# A nanobody against Bacteroidota S-adenosylmethionine decarboxylase

The starting design was a nanobody that sat against a helical face of S-adenosylmethionine decarboxylase from Bacteroidota, using its CDR loops and part of its framework. All structures and binding outcomes here were computed, not measured.

Target sequence: MVANLAVTDLSKLTGFESFKNFIDMLVDQHNLCKVGEVYHDFQNGGYTGVVCLTESHLSIHTWPENQYLTFDVFLSNHLKDNRPVTRLLYQRVKEYFKATVLFEQIIDR

Starting binder: EVQLVESGGGLVQAGGSLRLSCVASGIIVIEDEMAWYRQPPGNERDWVATIFREDLTYADSVKGRFTVSRDNAKNTLYLQMNSLEPEDTATYYCWDVFDDIWGQGTLVTVSS

Computed backbone of the complex, before any changes:
Amino acid sequence: MVANLAVTDLSKLTGFESFKNFIDMLVDQHNLCKVGEVYHDFQNGGYTGVVCLTESHLSIHTWPENQYLTFDVFLSNHLKDNRPVTRLLYQRVKEYFKATVLFEQIIDR
Amino acid sequence: EVQLVESGGGLVQAGGSLRLSCVASGIIVIEDEMAWYRQPPGNERDWVATIFREDLTYADSVKGRFTVSRDNAKNTLYLQMNSLEPEDTATYYCWDVFDDIWGQGTLVTVSS
Repeated sequence: MVANLAVTDLSKLTGFESFKNFIDMLVDQHNLCKVGEVYHDFQNGGYTGVVCLTESHLSIHTWPENQYLTFDVFLSNHLKDNRPVTRLLYQRVKEYFKATVLFEQIIDR
Repeated sequence: EVQLVESGGGLVQAGGSLRLSCVASGIIVIEDEMAWYRQPPGNERDWVATIFREDLTYADSVKGRFTVSRDNAKNTLYLQMNSLEPEDTATYYCWDVFDDIWGQGTLVTVSS
């Protein structure tokens, strides 16, 4: 899943900490296993983040000056079908930002 | 100003029950995603339960024993805890997920 999202409430596009806390809750809710993460706040505004899960990963990059973010979630279906969890994570992220979808695409690999 | 104030913690025997309250001001509890977390002594905070609109989710360790509810007239979130075990000993926090606001916490001690 790759997506470009527009946002009218800019408060969630600055500072990664609230987003990190939200993702950590989703990881717990869905019994996922986080194996690593990196987040970085830019001095000029937005933030970037990557979260590695046992069989997938997600990434975010925010652009407060453009009222916009990119969100990607990639999954492996090696051990089980992770497509339902991936779609759920994406839906919850859209709700968190109250986002409007500019572009989204499901890519099977 | 958003504030969350937890109460209802205390000492209880194993197998007992407690109800925790989280009184909110500056937000409307029914409109936000709300969660309960707990922090056992010397450990990190663990997710307990989440309520958002009609959706209720629980950690496996508390499922069937704990129930989240809310009283819209009092702008209050509740956690009903039944069949308590010593492993449930922790400081319990409510969290406004969308605003990233935490309460001060209330201590629950379950004795064997």

Numbering is sequential along each chain, not by an antibody scheme, and every swap was in the binder. In CDR1, E33 formed a salt bridge with target R92. Framework W47 lay against target D28 and Q29. In CDR2, T50 touched target M25 and T57 hydrogen-bonded to target Q29. In CDR3, W95 and V97 together covered target N21, F22 and M25, F98 rested on target Y96, and D100 hydrogen-bonded to target S18 and N21.

1. T50Y+T57K replaced the CDR2 threonines that met target M25 and Q29. Applied to the starting design, the pair yielded a looser predicted binder. No reliable pose emerged. The longer side chains may have crowded this helix, though neither was tried alone.

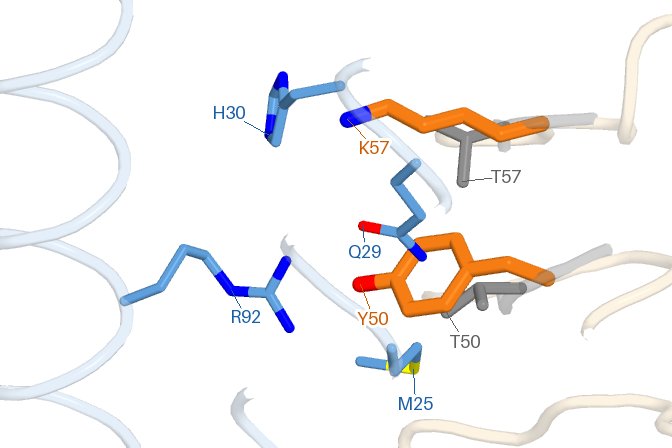
T50Y+T57K near target M25, Q29 and R92, with old side chains gray, new ones orange and target residues blue. Each close-up shows one of several predicted models, with close polar atoms joined by dashes; the discussion ignores those that don't recur across predictions.

2. F98D+D100Y changed the CDR3 ring on target Y96 and the carboxylate bonded to target S18 and N21. Binding dropped sharply, per the model. The variant could not be placed with confidence, plausibly because it put a charge at an oily site and a bulky ring at a polar one.

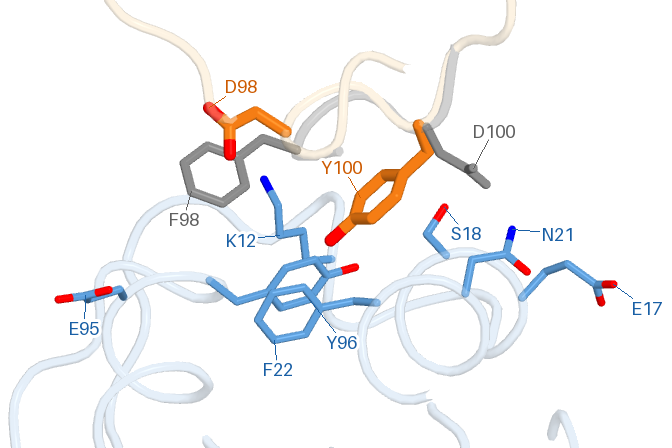
F98D+D100Y laid onto the earlier design's pose, near target S18, N21, F22 and Y96.

3. E33F put an aromatic ring in place of the CDR1 glutamate paired with target R92. With it, the binder was expected to bind more tightly, and it became the incumbent. F33 lay against target M25 and R92. Elsewhere, binder R53 and D55 gained salt bridges to target E95 and R92 respectively, and binder F98 reached target F22. Position 33 apparently suited nonpolar packing, with D55 taking over the charge pairing.

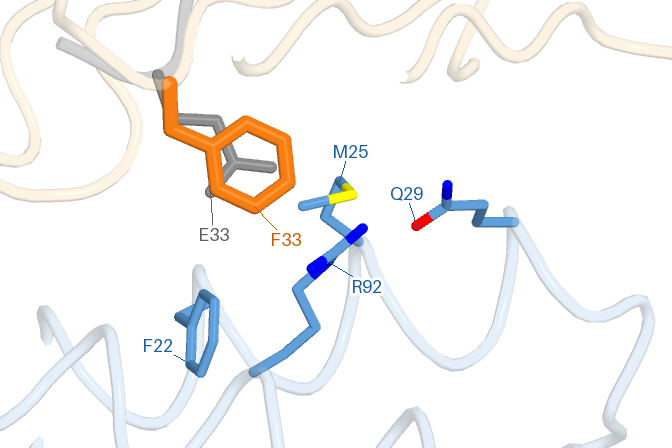
E33F with target F22, M25, Q29 and R92.

4. F98R replaced a ring that now sat among target F22, E95 and Y96, its backbone hydrogen-bonded to target K12. Predicted affinity was severely compromised. The pose became uncertain, which suggested that a flexible cation could not substitute for aromatic packing, even with an acid nearby.

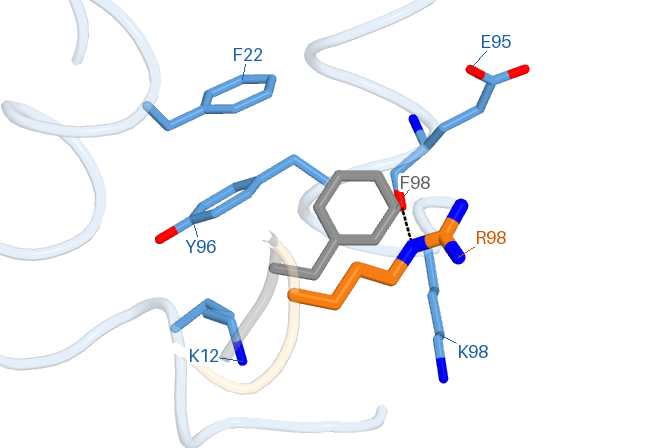
F98R with target K12, F22, E95 and Y96.

5. T57S removed a methyl group from the CDR2 residue that touched and hydrogen-bonded to target Q29. Relative to the incumbent, modelled binding stayed about the same, and the swap was not kept. Serine preserved those contacts, although binder T50 lost a hydrogen bond to target Q29. The methyl probably contributed little.

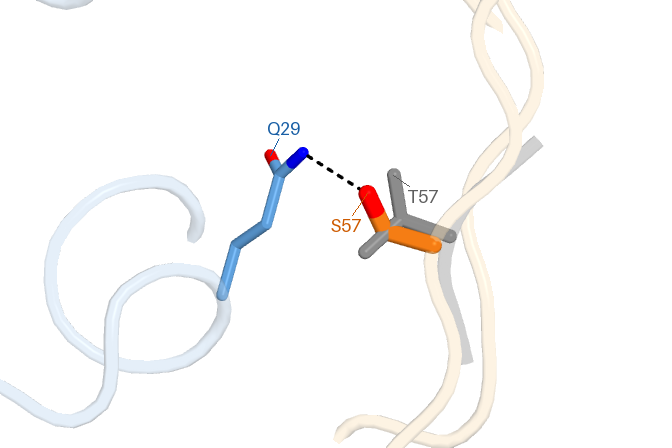
T57S beside target Q29.

6. D100L exchanged the CDR3 aspartate bonded to target S18 and N21 for a nonpolar residue of similar shape. This binder was a far weaker predicted hit than the incumbent. It had no dependable pose. A leucine side chain cannot accept hydrogen bonds, so the polar contacts likely mattered.

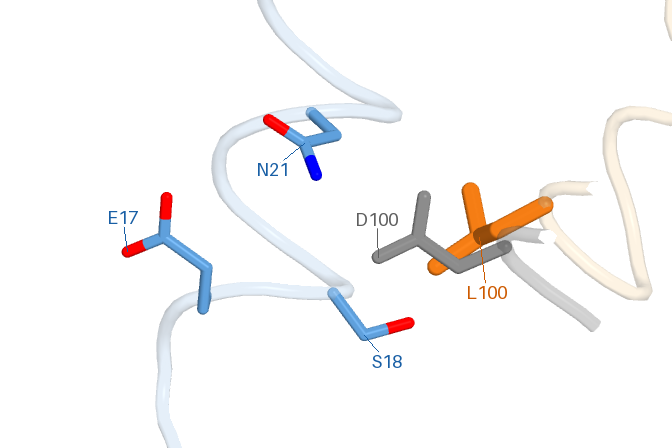
D100L with target E17, S18 and N21.

7. F33M replaced the CDR1 ring lying on target M25 and R92. The swap yielded a tighter binder in the model and was carried forward. M33 kept the contact with target M25 but not R92, and binder T50 lost its hydrogen bond to target Q29. These contacts did not explain the gain, though a flexible nonpolar chain may have fitted more easily than a ring.

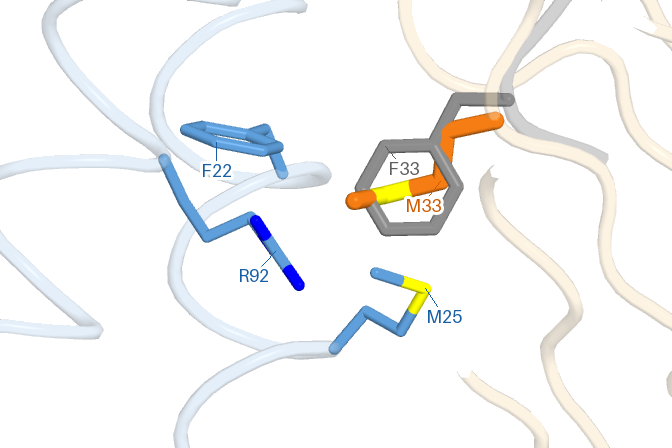
F33M with target F22, M25 and R92.

8. F52P+D100E removed the CDR2 ring resting on target R92 and E95 and lengthened the acid bonded to target S18 and N21. Computed binding fell steeply. No convincing complex formed. Proline may have cost packing or bent the loop, and glutamate may have overshot its partners, but the effects could not be separated.

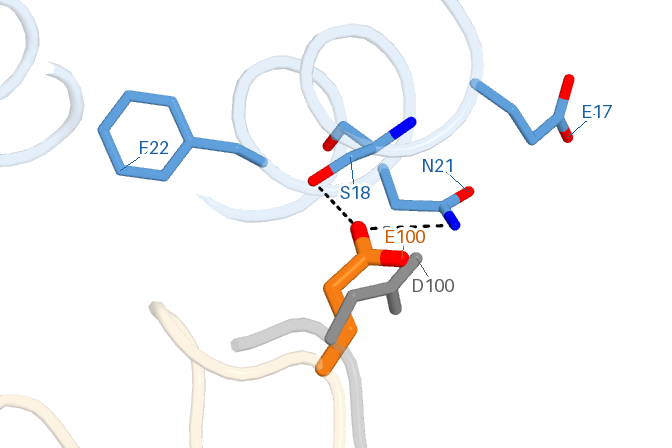
D100E with target E17, S18, N21 and F22.

9. F52Y+V97S added a hydroxyl to the ring on target R92 and E95, and shrank the CDR3 valine on target F22 and M25. With both, the binder was expected to bind more tightly, and it became the incumbent. Y52 kept its packing and added a hydrogen bond to target E95, while S97 retained valine's neighbors. Binder M33 gained contact with target F22, L26 and R92. The new bond or closer seating may have helped, but neither swap was isolated.

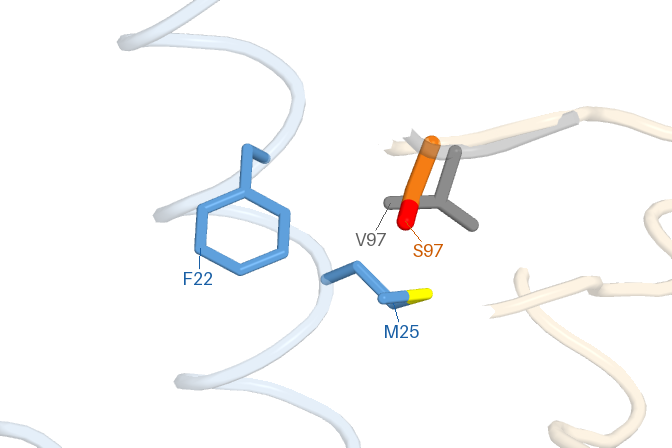
V97S with target F22 and M25.

10. T57S+F98Y trimmed the threonine on target Q29 and added a hydroxyl to the ring among target F22, E95 and Y96. Modelled affinity was heavily compromised. S57 kept its contacts. Y98 held the backbone bond to target K12 but left its former neighbors, touching target K12 and K98 and hydrogen-bonding to target D9. Binder S97 lost target M25. Since T57S had been neutral earlier, tyrosine was the likelier cause.

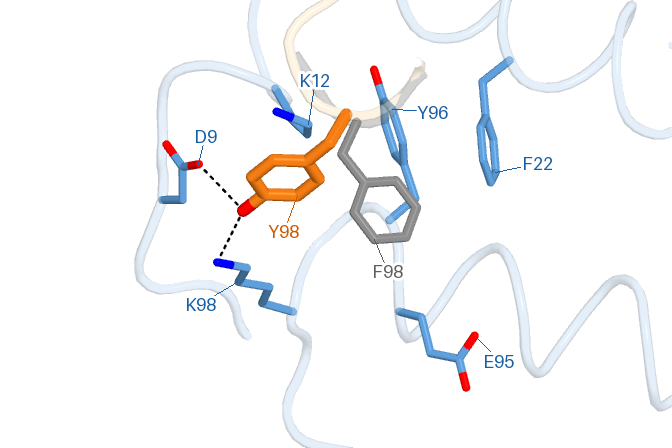
F98Y with target D9, K12, F22, Y96 and K98.

11. F98Y alone altered the same ring on target F22, E95 and Y96. Relative to the incumbent, predicted binding deteriorated greatly, so this swap was enough for a large loss. Y98 kept the backbone bond and still touched target F22 and Y96, but not E95, and binder S97 again lost target M25. The site seemed to have little room for a hydroxyl.

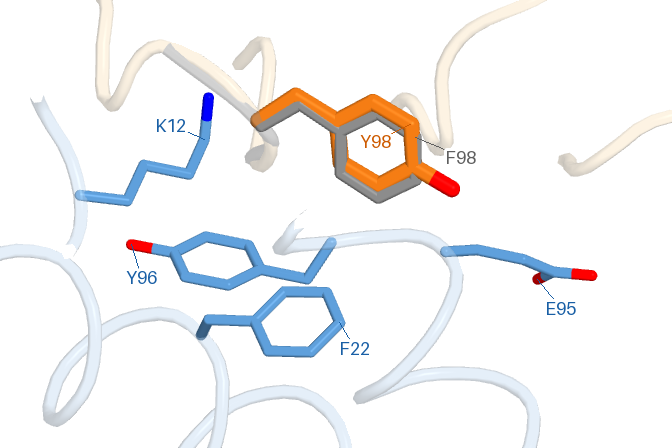
F98Y with target K12, F22, E95 and Y96.

12. Y52Q replaced the CDR2 tyrosine that lay across target R92 and E95 and hydrogen-bonded to the latter. The variant was computed to be a much weaker hit than the incumbent. Its placement was unresolved. Glutamine can also form hydrogen bonds, so the missing feature was probably the ring's broad surface against those long side chains.

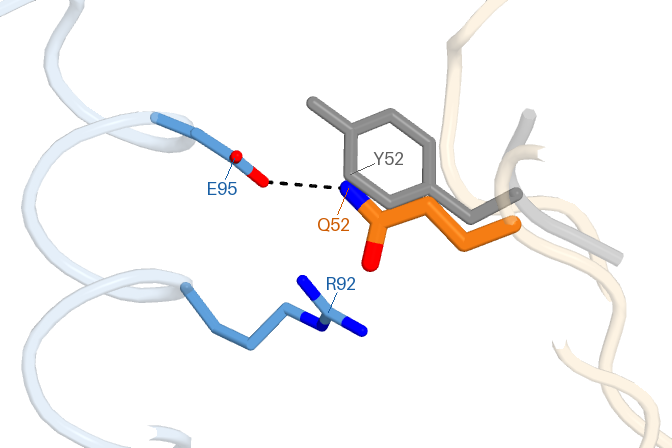
Y52Q with target R92 and E95.

13. F98H put a smaller, more polar ring where phenylalanine met target F22, E95 and Y96. It yielded a far looser predicted binder. No trustworthy pose was found. Aromatic character alone was apparently insufficient, and the site seemed to need phenylalanine's size and nonpolar surface together.

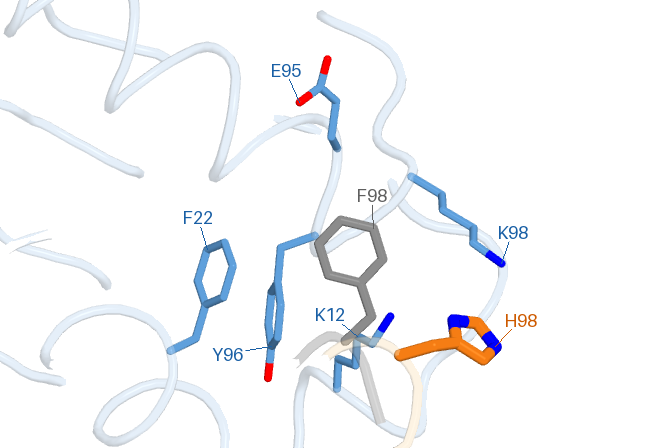
F98H laid onto the earlier design's pose, near target F22, E95 and Y96.

14. T57N+D100R changed the hydroxyl bonded to target Q29 and reversed the charge facing target S18 and N21. Binding dropped a long way, per the model. The complex was poorly defined. Arginine plausibly disrupted the hydrogen bonds, in line with the other variants lacking D100, but T57N may also have contributed.

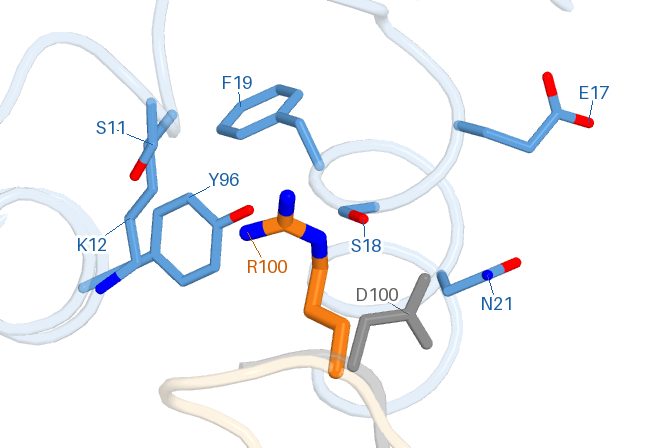
D100R laid onto the earlier design's pose, near target K12, E17, S18 and N21.

15. T50I made the CDR2 residue against target M25 and Q29 larger and nonpolar. With it, the binder was expected to bind less tightly. I50 touched the same residues, but binder W47 lost contact with target D28. The extra bulk may have nudged the framework away, a reading that also fitted the variant carrying T50Y.

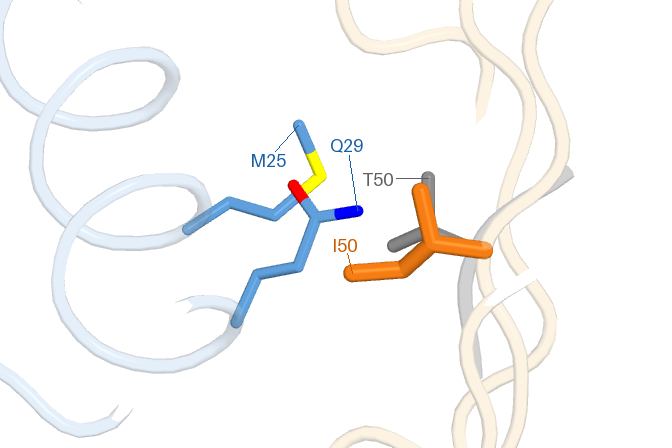
T50I with target M25 and Q29.

16. D55E lengthened the CDR2 acid paired with target R92. Predicted affinity was essentially unaltered, and the incumbent kept D55. E55 made the same salt bridge, suggesting that the flexible arginine could accommodate either length.

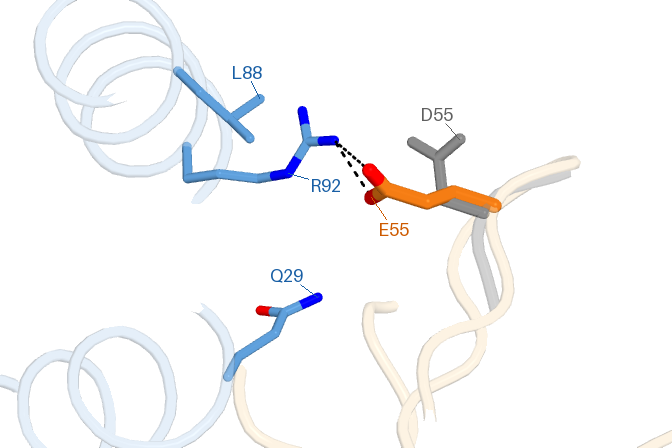
D55E with target Q29, L88 and R92.

17. R53K exchanged the CDR2 arginine paired with target E95 for a shorter cation. Relative to the incumbent, computed binding persisted almost unchanged, and R53 stayed. K53 only grazed target E95, so that salt bridge probably added little.

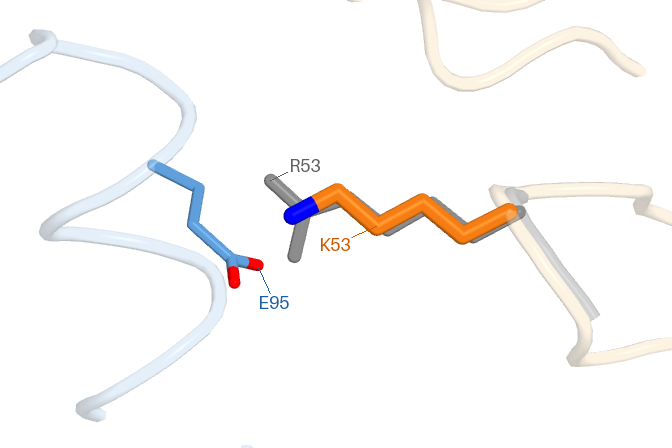
R53K beside target E95.

18. D55E+F98Y changed both the acid paired with target R92 and the ring among target F22, E95 and Y96. This binder was a weaker predicted hit than the incumbent. E55 kept the salt bridge, while Y98 held its backbone bond and aromatic neighbors but lost target E95. Tyrosine was again the likely cause. The contacts did not explain why the loss was milder than with F98Y alone.

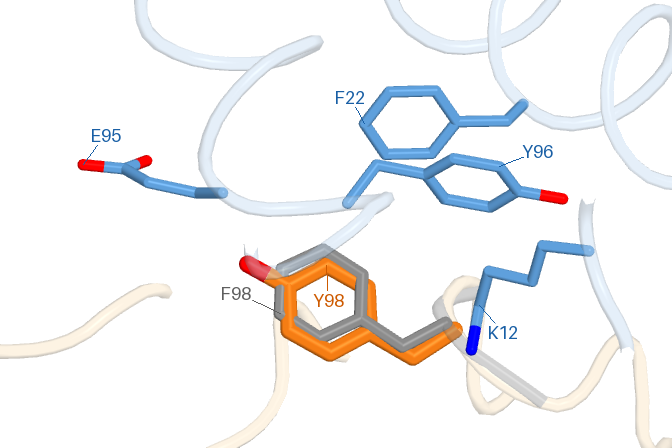
F98Y near target K12, F22, E95 and Y96.

The best design overall was variant 9, which carried E33M+F52Y+V97S relative to the start. It was predicted to bind far better than the starting design, with moderate confidence in the modelled interface.

Final binder: EVQLVESGGGLVQAGGSLRLSCVASGIIVIEDMMAWYRQPPGNERDWVATIYREDLTYADSVKGRFTVSRDNAKNTLYLQMNSLEPEDTATYYCWDSFDDIWGQGTLVTVSS

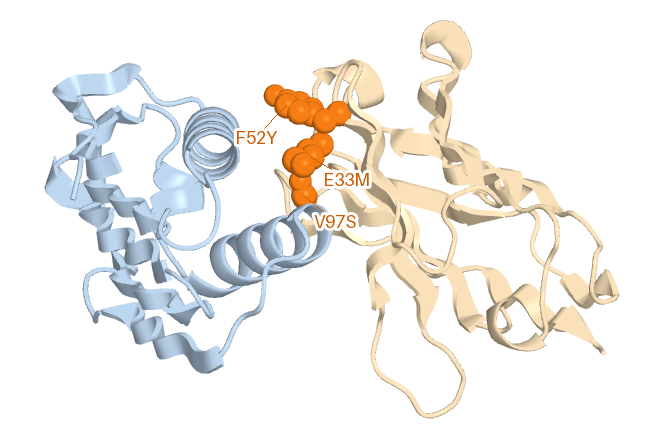
The whole final complex, with the target pale blue, the binder pale orange and side chains that differ from the start as orange spheres.

The predictions favored a binder that covered the nonpolar patch around target F22, M25, L26 and Y96 and met the surrounding polar residues with hydrogen bonds. Binder position 33 did best with a nonpolar side chain, methionine ahead of phenylalanine and both ahead of glutamate. Position 98 favored phenylalanine over every alternative tried. Position 52 appeared to need an aromatic ring across target R92 and E95, with tyrosine doing best alongside a small serine at 97. Binder W47 and W95 also lay in the interface but were never varied.

Among the binder's polar positions, the predictions favored aspartate at 100 for target S18 and N21, threonine at 50, and a small hydroxyl residue at 57 for target Q29. The charged CDR2 positions were more forgiving, accepting either acid at 55 and arginine or lysine at 53. The changes to avoid, by these predictions, were charge or added polarity at 98, loss of the aspartate at 100, loss of the ring at 52, and extra bulk at 50.